# Sequence changes in a nanobody against a protein-tyrosine-phosphatase

The target is a protein-tyrosine-phosphatase from Actinomycetes.

Target sequence: MECYPIPVPGPGRLGIMPRPRGGRRLDGELADLRAAGVDILVCLLPAAERRLLGLSGEPAAATRAGLEFRAFPIRDFGVPDRVEAAALVDALAAELADGRHVVIHCRGGIGRSSLVAGALLVRLGTPAERAWQLIGAARGHPVPETDAQRRWLATFPAGHDPGVMPA

Starting nanobody, numbered sequentially along the chain: QVQLQESGGGLVQSGGSLRLSCAASRNRNLFAFNGWYRQAPGNQRELVASIGSAGYTEYVDSVKGRFTISRDIAENTVYLQMNSLNPEDTAVYYCKGFTFGPEGVESYWGKGTQVTVSS

Computed backbone of the complex, before any changes:
């Protein structure tokens, strides 16, 4: 399973990835993530989608692997609530400032993962269109997947002046 | 699973000041304060001030310059300093936060603290 690092300021690490393989491979794939130093795994799949992809056991498997599992469901091709997304990415930014390694996954690691990673970059002071360019380069694939996602990020509230972060 | 407890409300004369506090209980999930809301009788609950972990703040126009939101990360507490109060600020004030756990996002409200500003 390939994780795609996204450049962020400070001591932490951010990545996006496609979903882990389900079924019998799930425990091994999550153990590999933990062995690579991942601390927090954020899953953007709604529960029904996790079920269809063989990932119903992902929260328990992440716990067994020593990962902190967090769910933040976003409908495929959709956008999250702005207030909830801002709270999530601010909390993740604090984890990055503490030197933690955060990985965000959706189904393909392209659409919803890039949107949330983009939201995080915007809160850290990167303009939305530059965030898309950084993520697209890191992923090796054009992002975002939809005009709605692009418009959502364009209106997502920025954080403070970049000179304040990560101080 | 997280509990939010507001304090610092009360009765104050117009032009006076109050400082509200909201402490969050221990929890195992990723947690973030959203901010402060208020609800006057007969009205919907409205945002007053919000705060992000990076220090980003926003205020509703009617309180800009008079209210200041801040937090103490170590004490897991958010504050609302309210200066130059007027009777239109009379409301129950609530803090709001979110947890992000294995089941998803959940929002939490405090029980509220009454602020009454007399003429």
């Amino acid at each position: 399973m390939e994780c795609y690092p996204i450049p962020v300021p400070g001591p932490g690490r951010l990545g996006i990835m496609p979903r882990p393989r389900g079924g019998r491979r799930l425990d091994g794939e999550l153990a590999d993530l933990r062995a690579a130093g991942v601390d927090i795994l954020v899953c953007l799949l709604p529960a029904a989608e996790r079920r269809l992809l063989g990932l119903s056991g992902e929260p328990a498997a992440a716990t067994r692997a020593g990962l902190e599992f967090r769910a933040f469901p976003i409908r495929d091709f959709g956008v999250p609530d702005r207030v909830e997304a801002a709270a999530l990415v601010d909390a993740l930014a604090a984890e990055l400032a503490d030197g933690r390694h955060v990985v965000i996954h959706c189904r393909g690691g392209i659409g919803r993962s890039s949107l949330v990673a983009g939201a995080l970059l915007v809160r850290l002071g990167t303009p939305a269109e530059r965030a898309w360019q950084l993520i697209g380069a890191a992923r090796g694939h054009p992002v975002p997947e939809t005009d709605a996602q692009r418009r959502w990020l364009a209106t997502f509230p920025a954080g403070h002046d970049p000179g304040v972060m990560p101080a | 699973q997280v509990q939010l407890q507001e304090s610092g409300g009360g009765l104050v004369q117009s032009g006076g000041s109050l400082r509200l506090s909201c402490a969050a209980s221990r929890n195992r999930n990723l947690f973030a304060f959203n901010g402060w809301y208020r609800q006057a009788p007969g009205n919907q609950r409205e945002l007053v001030a919000s705060i992000g972990s990076a220090g980003y703040t926003e205020y509703v126009d009617s309180v800009k310059g008079r209210f200041t939101i801040s937090r103490d990360i170590a004490e897991n507490t958010v504050y609302l300093q309210m200066n130059s109060l007027n009777p239109e600020d009379t409301a129950v004030y609530y803090c709001k936060g979110f947890t992000f756990g294995p089941e998803g996002v959940e929002s939490y409200w405090g029980k509220g603290t009454q602020v009454t500003v007399s003429s």

All structures and effects on binding described here are computed predictions, not measurements.

1. With S53T and G101T, predicted binding appears diminished relative to the starting nanobody, which remains the current lead. In CDR2, S53 hydrogen-bonds to the backbone of target D90, whereas T53 finds no stable partner. In CDR3, T101 loses the backbone hydrogen bond to target A71. The binder also shifts, drawing its L30 away from target A91, L92 and E95.

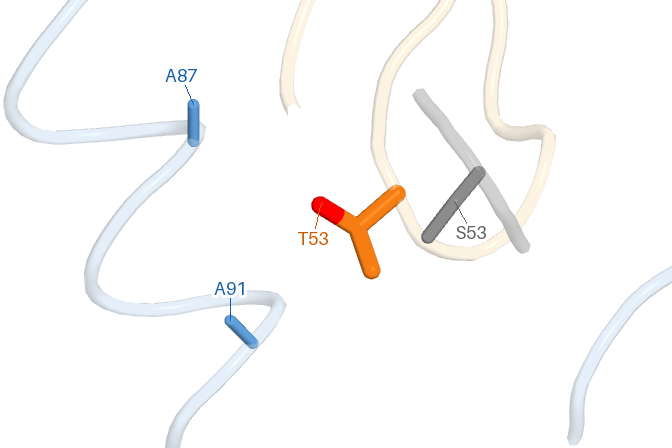
S53T near target A87 and A91, with the old binder overlaid on the new pose (old side chain gray, new orange, target residues blue). Throughout, dashed lines are the polar contacts of just the one model drawn; the discussion ignores those that don't recur across predictions.

2. What G52R and S53D do is reduce predicted binding. R52 gains a salt bridge to target D90 but lies near the positive target R123, while D53 gives up serine's hydrogen bond to D90. With both charges present on this patch, repulsion may offset the new attraction.

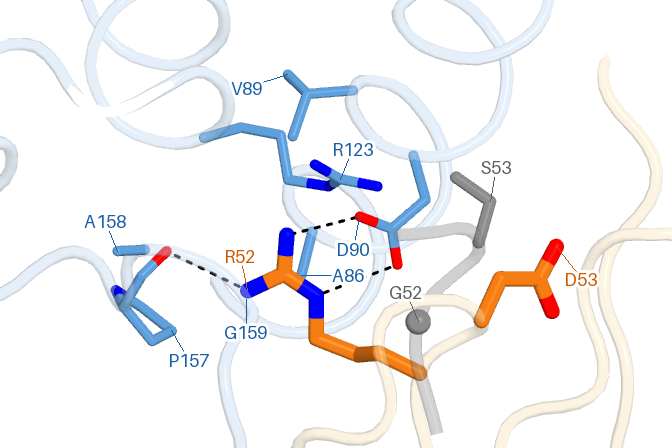
G52R and S53D beside target A86, D90, R123 and P157.

3. The pair N34F and F100W is roughly binding-neutral in the prediction and is not kept. Binder position 34 contributes little contact either way. W100 loses a backbone hydrogen bond to target R70 but packs against it and still covers F72, A87 and L88, suggesting room for a larger aromatic ring.

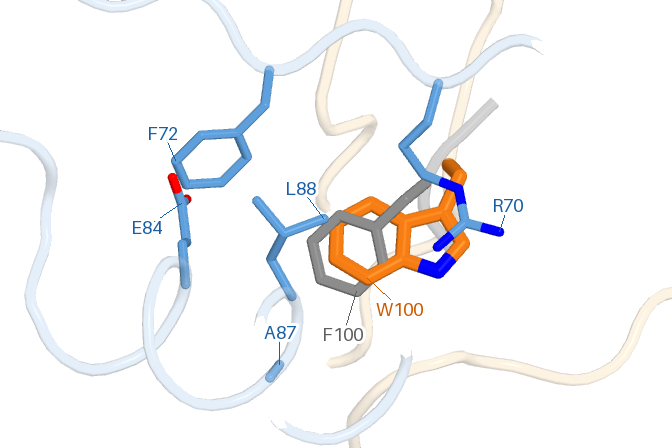
F100W among target R70, F72, A87 and L88.

4. In the presence of G52T and E103R, modelled binding appears enhanced, and this becomes the current lead. Where glycine made little contact, T52 rests against target A87 and hydrogen-bonds to D90. The binder repositions, bringing its F33 onto target V83. Position 103 only grazes target A71 before and after, so the small, neutral threonine is the likelier contributor, though it is not tested alone.

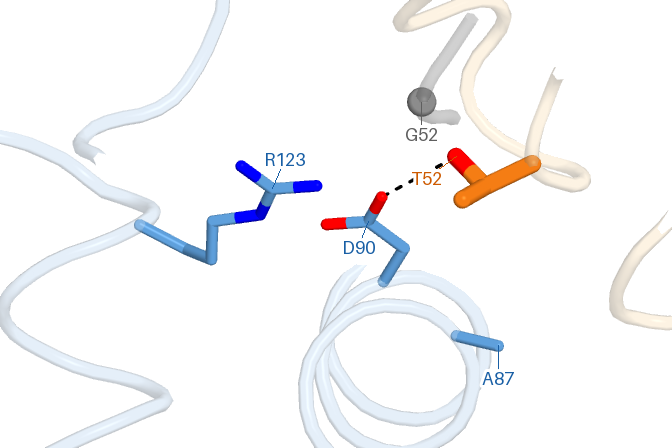
G52T with target A87, D90 and R123.

5. What F33V and T52H do is sharply reduce predicted binding. The shorter V33 no longer reaches target V83. H52 gives up the hydrogen bond to target D90 and lies against V83, A86 and P157 instead. As the pose moves, binder A54 and Y56 also leave D90.

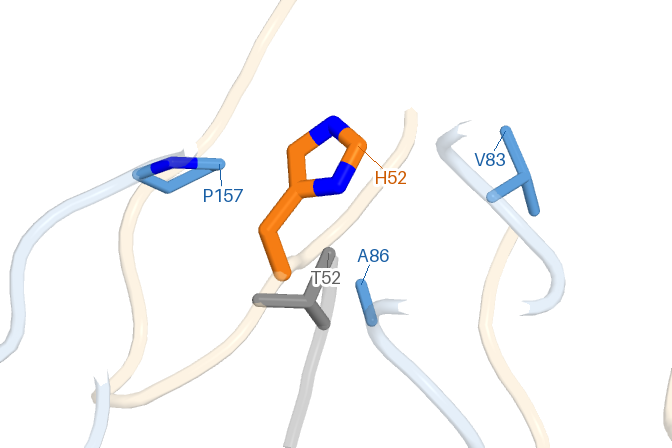
T52H near target V83, A86 and P157, with the old binder overlaid on the new pose.

6. Together, Y56R, F98Y, P102Q and G104A are a large predicted loss for binding. In the current lead, Y56 touches target D90, G159 and H160, F98 covers target V83, E84 and A87, and P102 meets target P59. The variant cannot be placed reliably, so contacts cannot identify the cause.

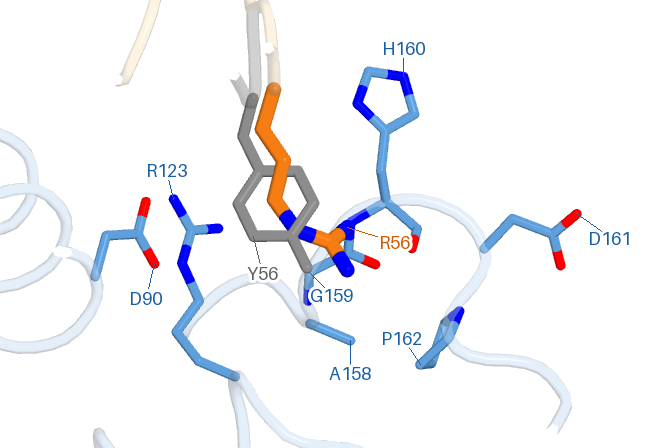
Y56R overlaid on the earlier design's pose, near target D90, R123, G159 and H160.

7. With Y56N and P102S, computed binding appears enhanced, and both changes carry forward. Unlike tyrosine, which only packed, N56 hydrogen-bonds to target D90 and the H160 backbone, and the backbone of binder T57 now bonds to H160 too. S102 stays against target P59 and adds a backbone hydrogen bond to target R50. These polar links plausibly explain the gain.

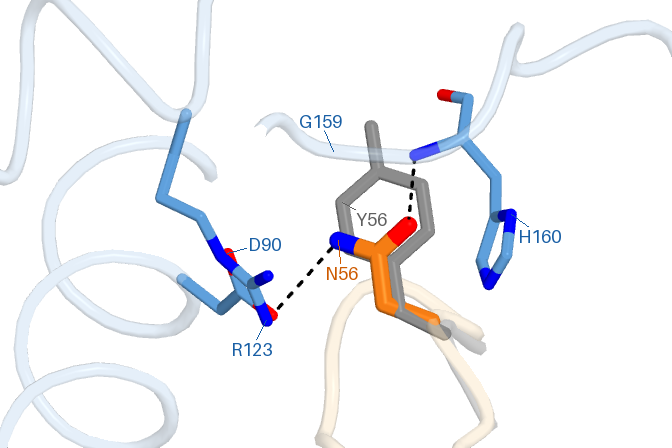
Y56N among target D90, R123, G159 and H160.

8. What S53T, A54L, G101T and V105I do is boost predicted binding, and all join the current lead. T53 settles against target A91, and L54 extends beyond target D90 to A94, adding nonpolar contact along the helix. T101 keeps the backbone bond to target A71 and I105 stays on target F72 and E84, although S102 loses its hold on target R50 and P59. The same threonines fared worse in round 1, so their effect seems to depend on the surrounding residues.

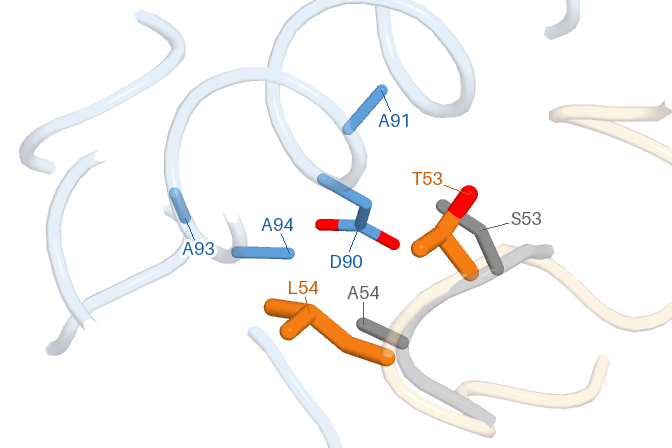
A54L and S53T alongside target D90, A91, A93 and A94.

9. F98Y with T101L is a large loss for modelled binding. Y98 loses phenylalanine's contacts with target E84 and A87 as the binder shifts, while L101 retains the backbone bond to target A71. The added hydroxyl may fit poorly against the helix, but leucine's bulk could also matter.

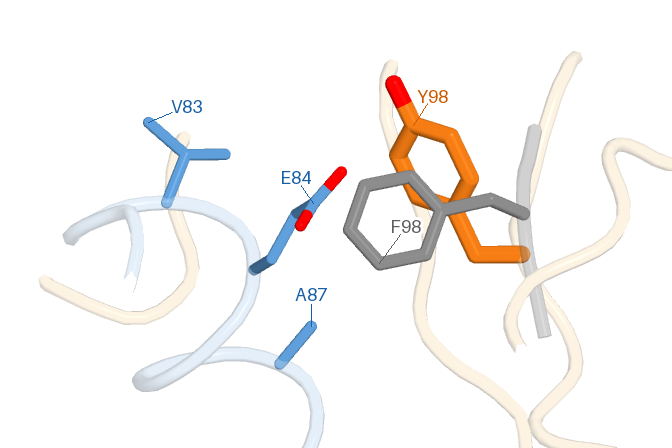
F98Y near target V83, E84 and A87.

10. In the presence of L54F and T101Y, predicted binding appears greatly diminished. Aromatic rings replace a leucine lying on target D90 and A94 and a threonine bonded to target A71. They may be too bulky, but there is no dependable pose to confirm it.

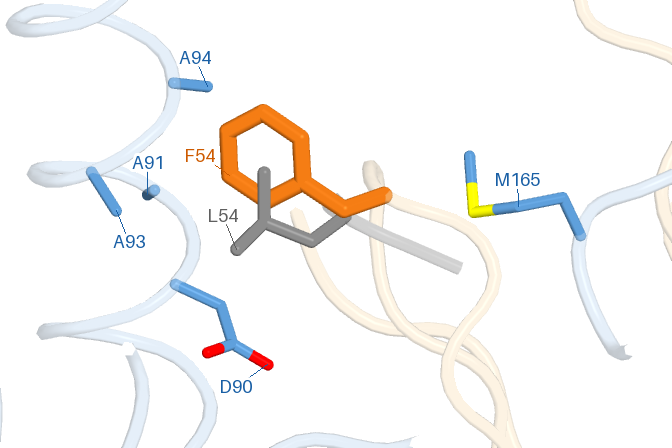
L54F overlaid on the earlier design's pose, near target D90, A91, A93 and A94.

11. What N56Y and F98L do, basically, is leave predicted binding as it was, so the current lead stands. Y56 still touches target R123 and G159 but loses the hydrogen bonds to D90 and H160. L98 keeps target E84 and lets go of A87. The contacts do not explain why these losses are tolerated.

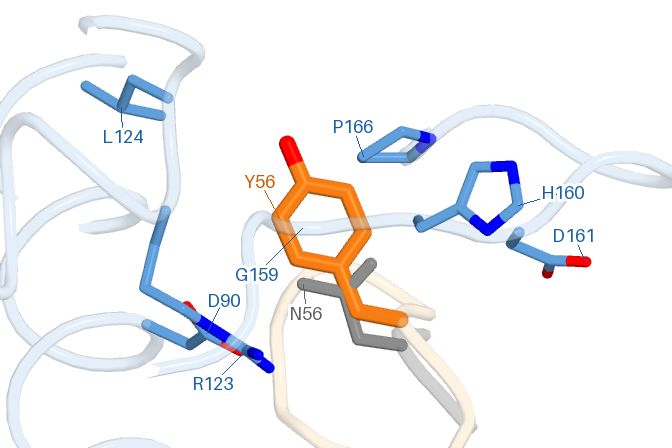
N56Y with target D90, R123, G159 and H160.

12. L54M with F100Y is a large predicted loss for binding. M54 no longer meets target A94. Y100 gains a hydrogen bond to the backbone of target L88 but leaves F72 and A87, suggesting that a polar link is poor compensation for the nonpolar packing lost at both positions.

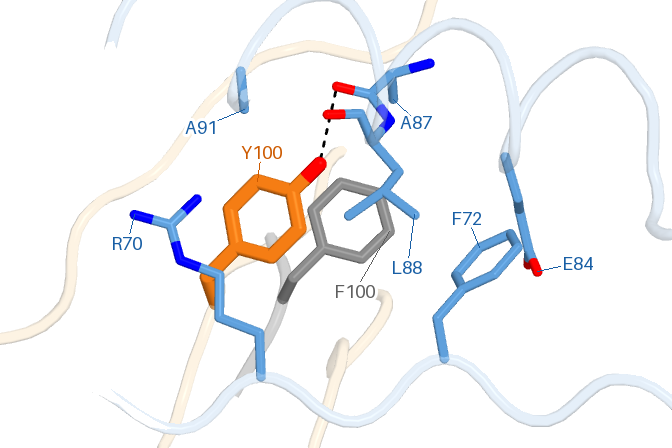
F100Y among target R70, F72, A87 and L88.

13. With F33I and L54R, modelled binding appears much diminished. I33 loses the ring's contacts with target V83 and A87. R54 touches target A93 in place of A94 and forms no salt bridge with D90, despite lying against it. Binder T53 and T57 also lose their partners, so the damage may be spread across CDR1 and CDR2.

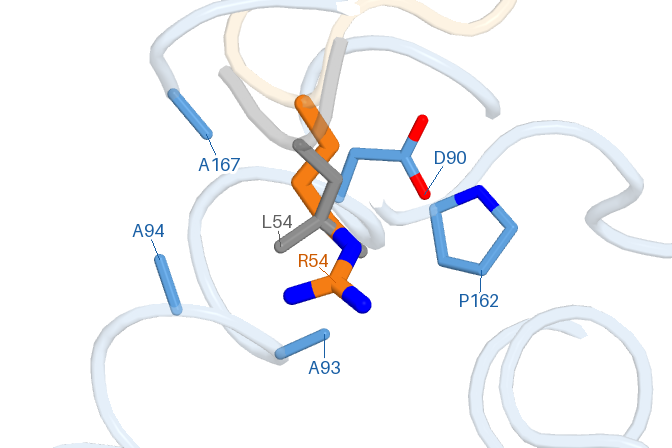
L54R beside target D90, A93 and A94.

14. What F33N and I105V do is strongly reduce expected binding. V105 touches target F72 and E84 as isoleucine did, but polar N33 leaves target V83 and A87. The pose shifts, pulling binder T53 and L54 off target A91 and A94. Losing the ring is the more plausible cause, though it is not isolated.

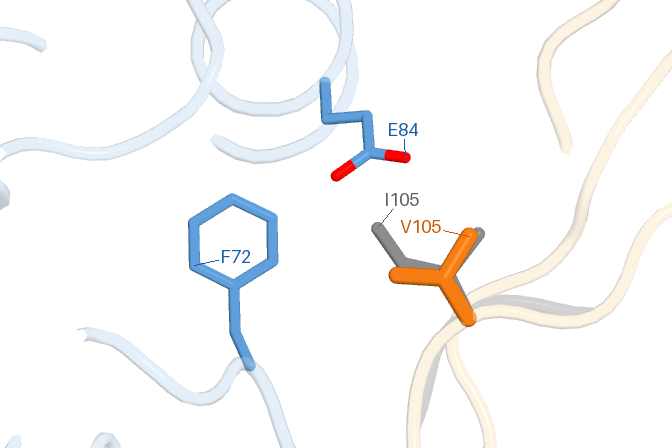
I105V next to target F72 and E84.

15. Combined, G55I, F98Y, S102F and R103E are a large loss for computed binding. Binder positions 55 and 103 remain peripheral, and F102 gains packing against target P59 and F69. However, the binder moves, and both Y98 and T52 lose target A87. Extra contact at the edge apparently cannot make up for a looser fit on the helix.

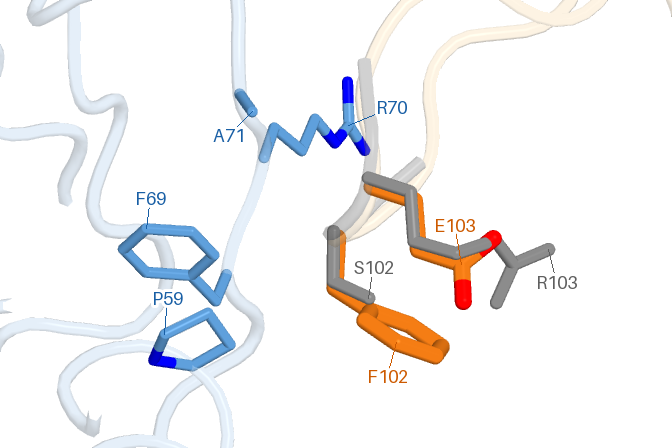
S102F and R103E near target P59, F69, R70 and A71.

16. In the presence of L54F, T57S, F100Y and T101L, predicted binding appears greatly diminished. The replaced L54 and F100 supply nonpolar packing, while T57 and T101 make backbone hydrogen bonds to target H160 and A71, respectively. No trustworthy pose emerges, leaving each change's role unclear.

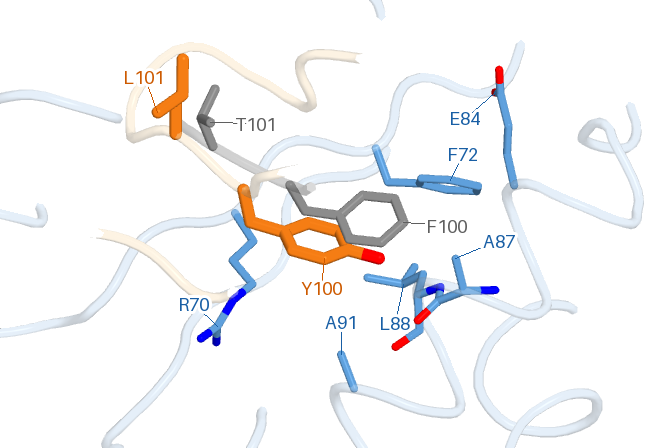
F100Y and T101L overlaid on the earlier design's pose, near target R70, F72, A87 and L88.

The best design comes from round 8 and is predicted to bind far better than the start, with a confidently modelled interface. It carries G52T, S53T, A54L, Y56N, G101T, P102S, E103R and V105I.

Final sequence: QVQLQESGGGLVQSGGSLRLSCAASRNRNLFAFNGWYRQAPGNQRELVASITTLGNTEYVDSVKGRFTISRDIAENTVYLQMNSLNPEDTAVYYCKGFTFTSRGIESYWGKGTQVTVSS

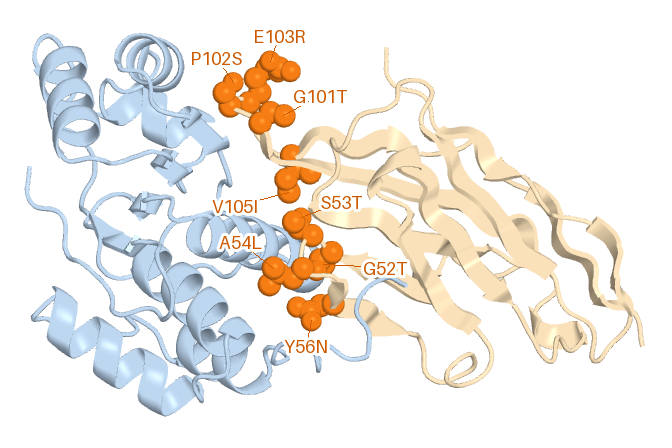
The final complex, with the target pale blue, the binder pale orange and side chains that differ from the start as orange spheres.

The predictions favor a binder that covers the target helix from V83 to A94 with nonpolar side chains and meets D90 with neutral hydrogen-bonding groups. Binder F33, F98, F100 and I105 cover target V83, E84, A87, L88 and nearby F72, while T53 and L54 reach target A91 and A94. Small polar T52 and N56 bond to target D90, and the backbones of binder T57 and T101 hold target H160 and A71. Tryptophan at 100, or leucine at 98 with tyrosine at 56, appears tolerated.

The predictions disfavor smaller, nonaromatic residues at binder position 33, tyrosine at 98 or 100, bulky residues at 52 or 101, added charge at 52 to 54, and phenylalanine or methionine in place of L54. Each of these came with other changes, so the warnings are firmest where the pattern recurs, as with replacing F33 or introducing Y98.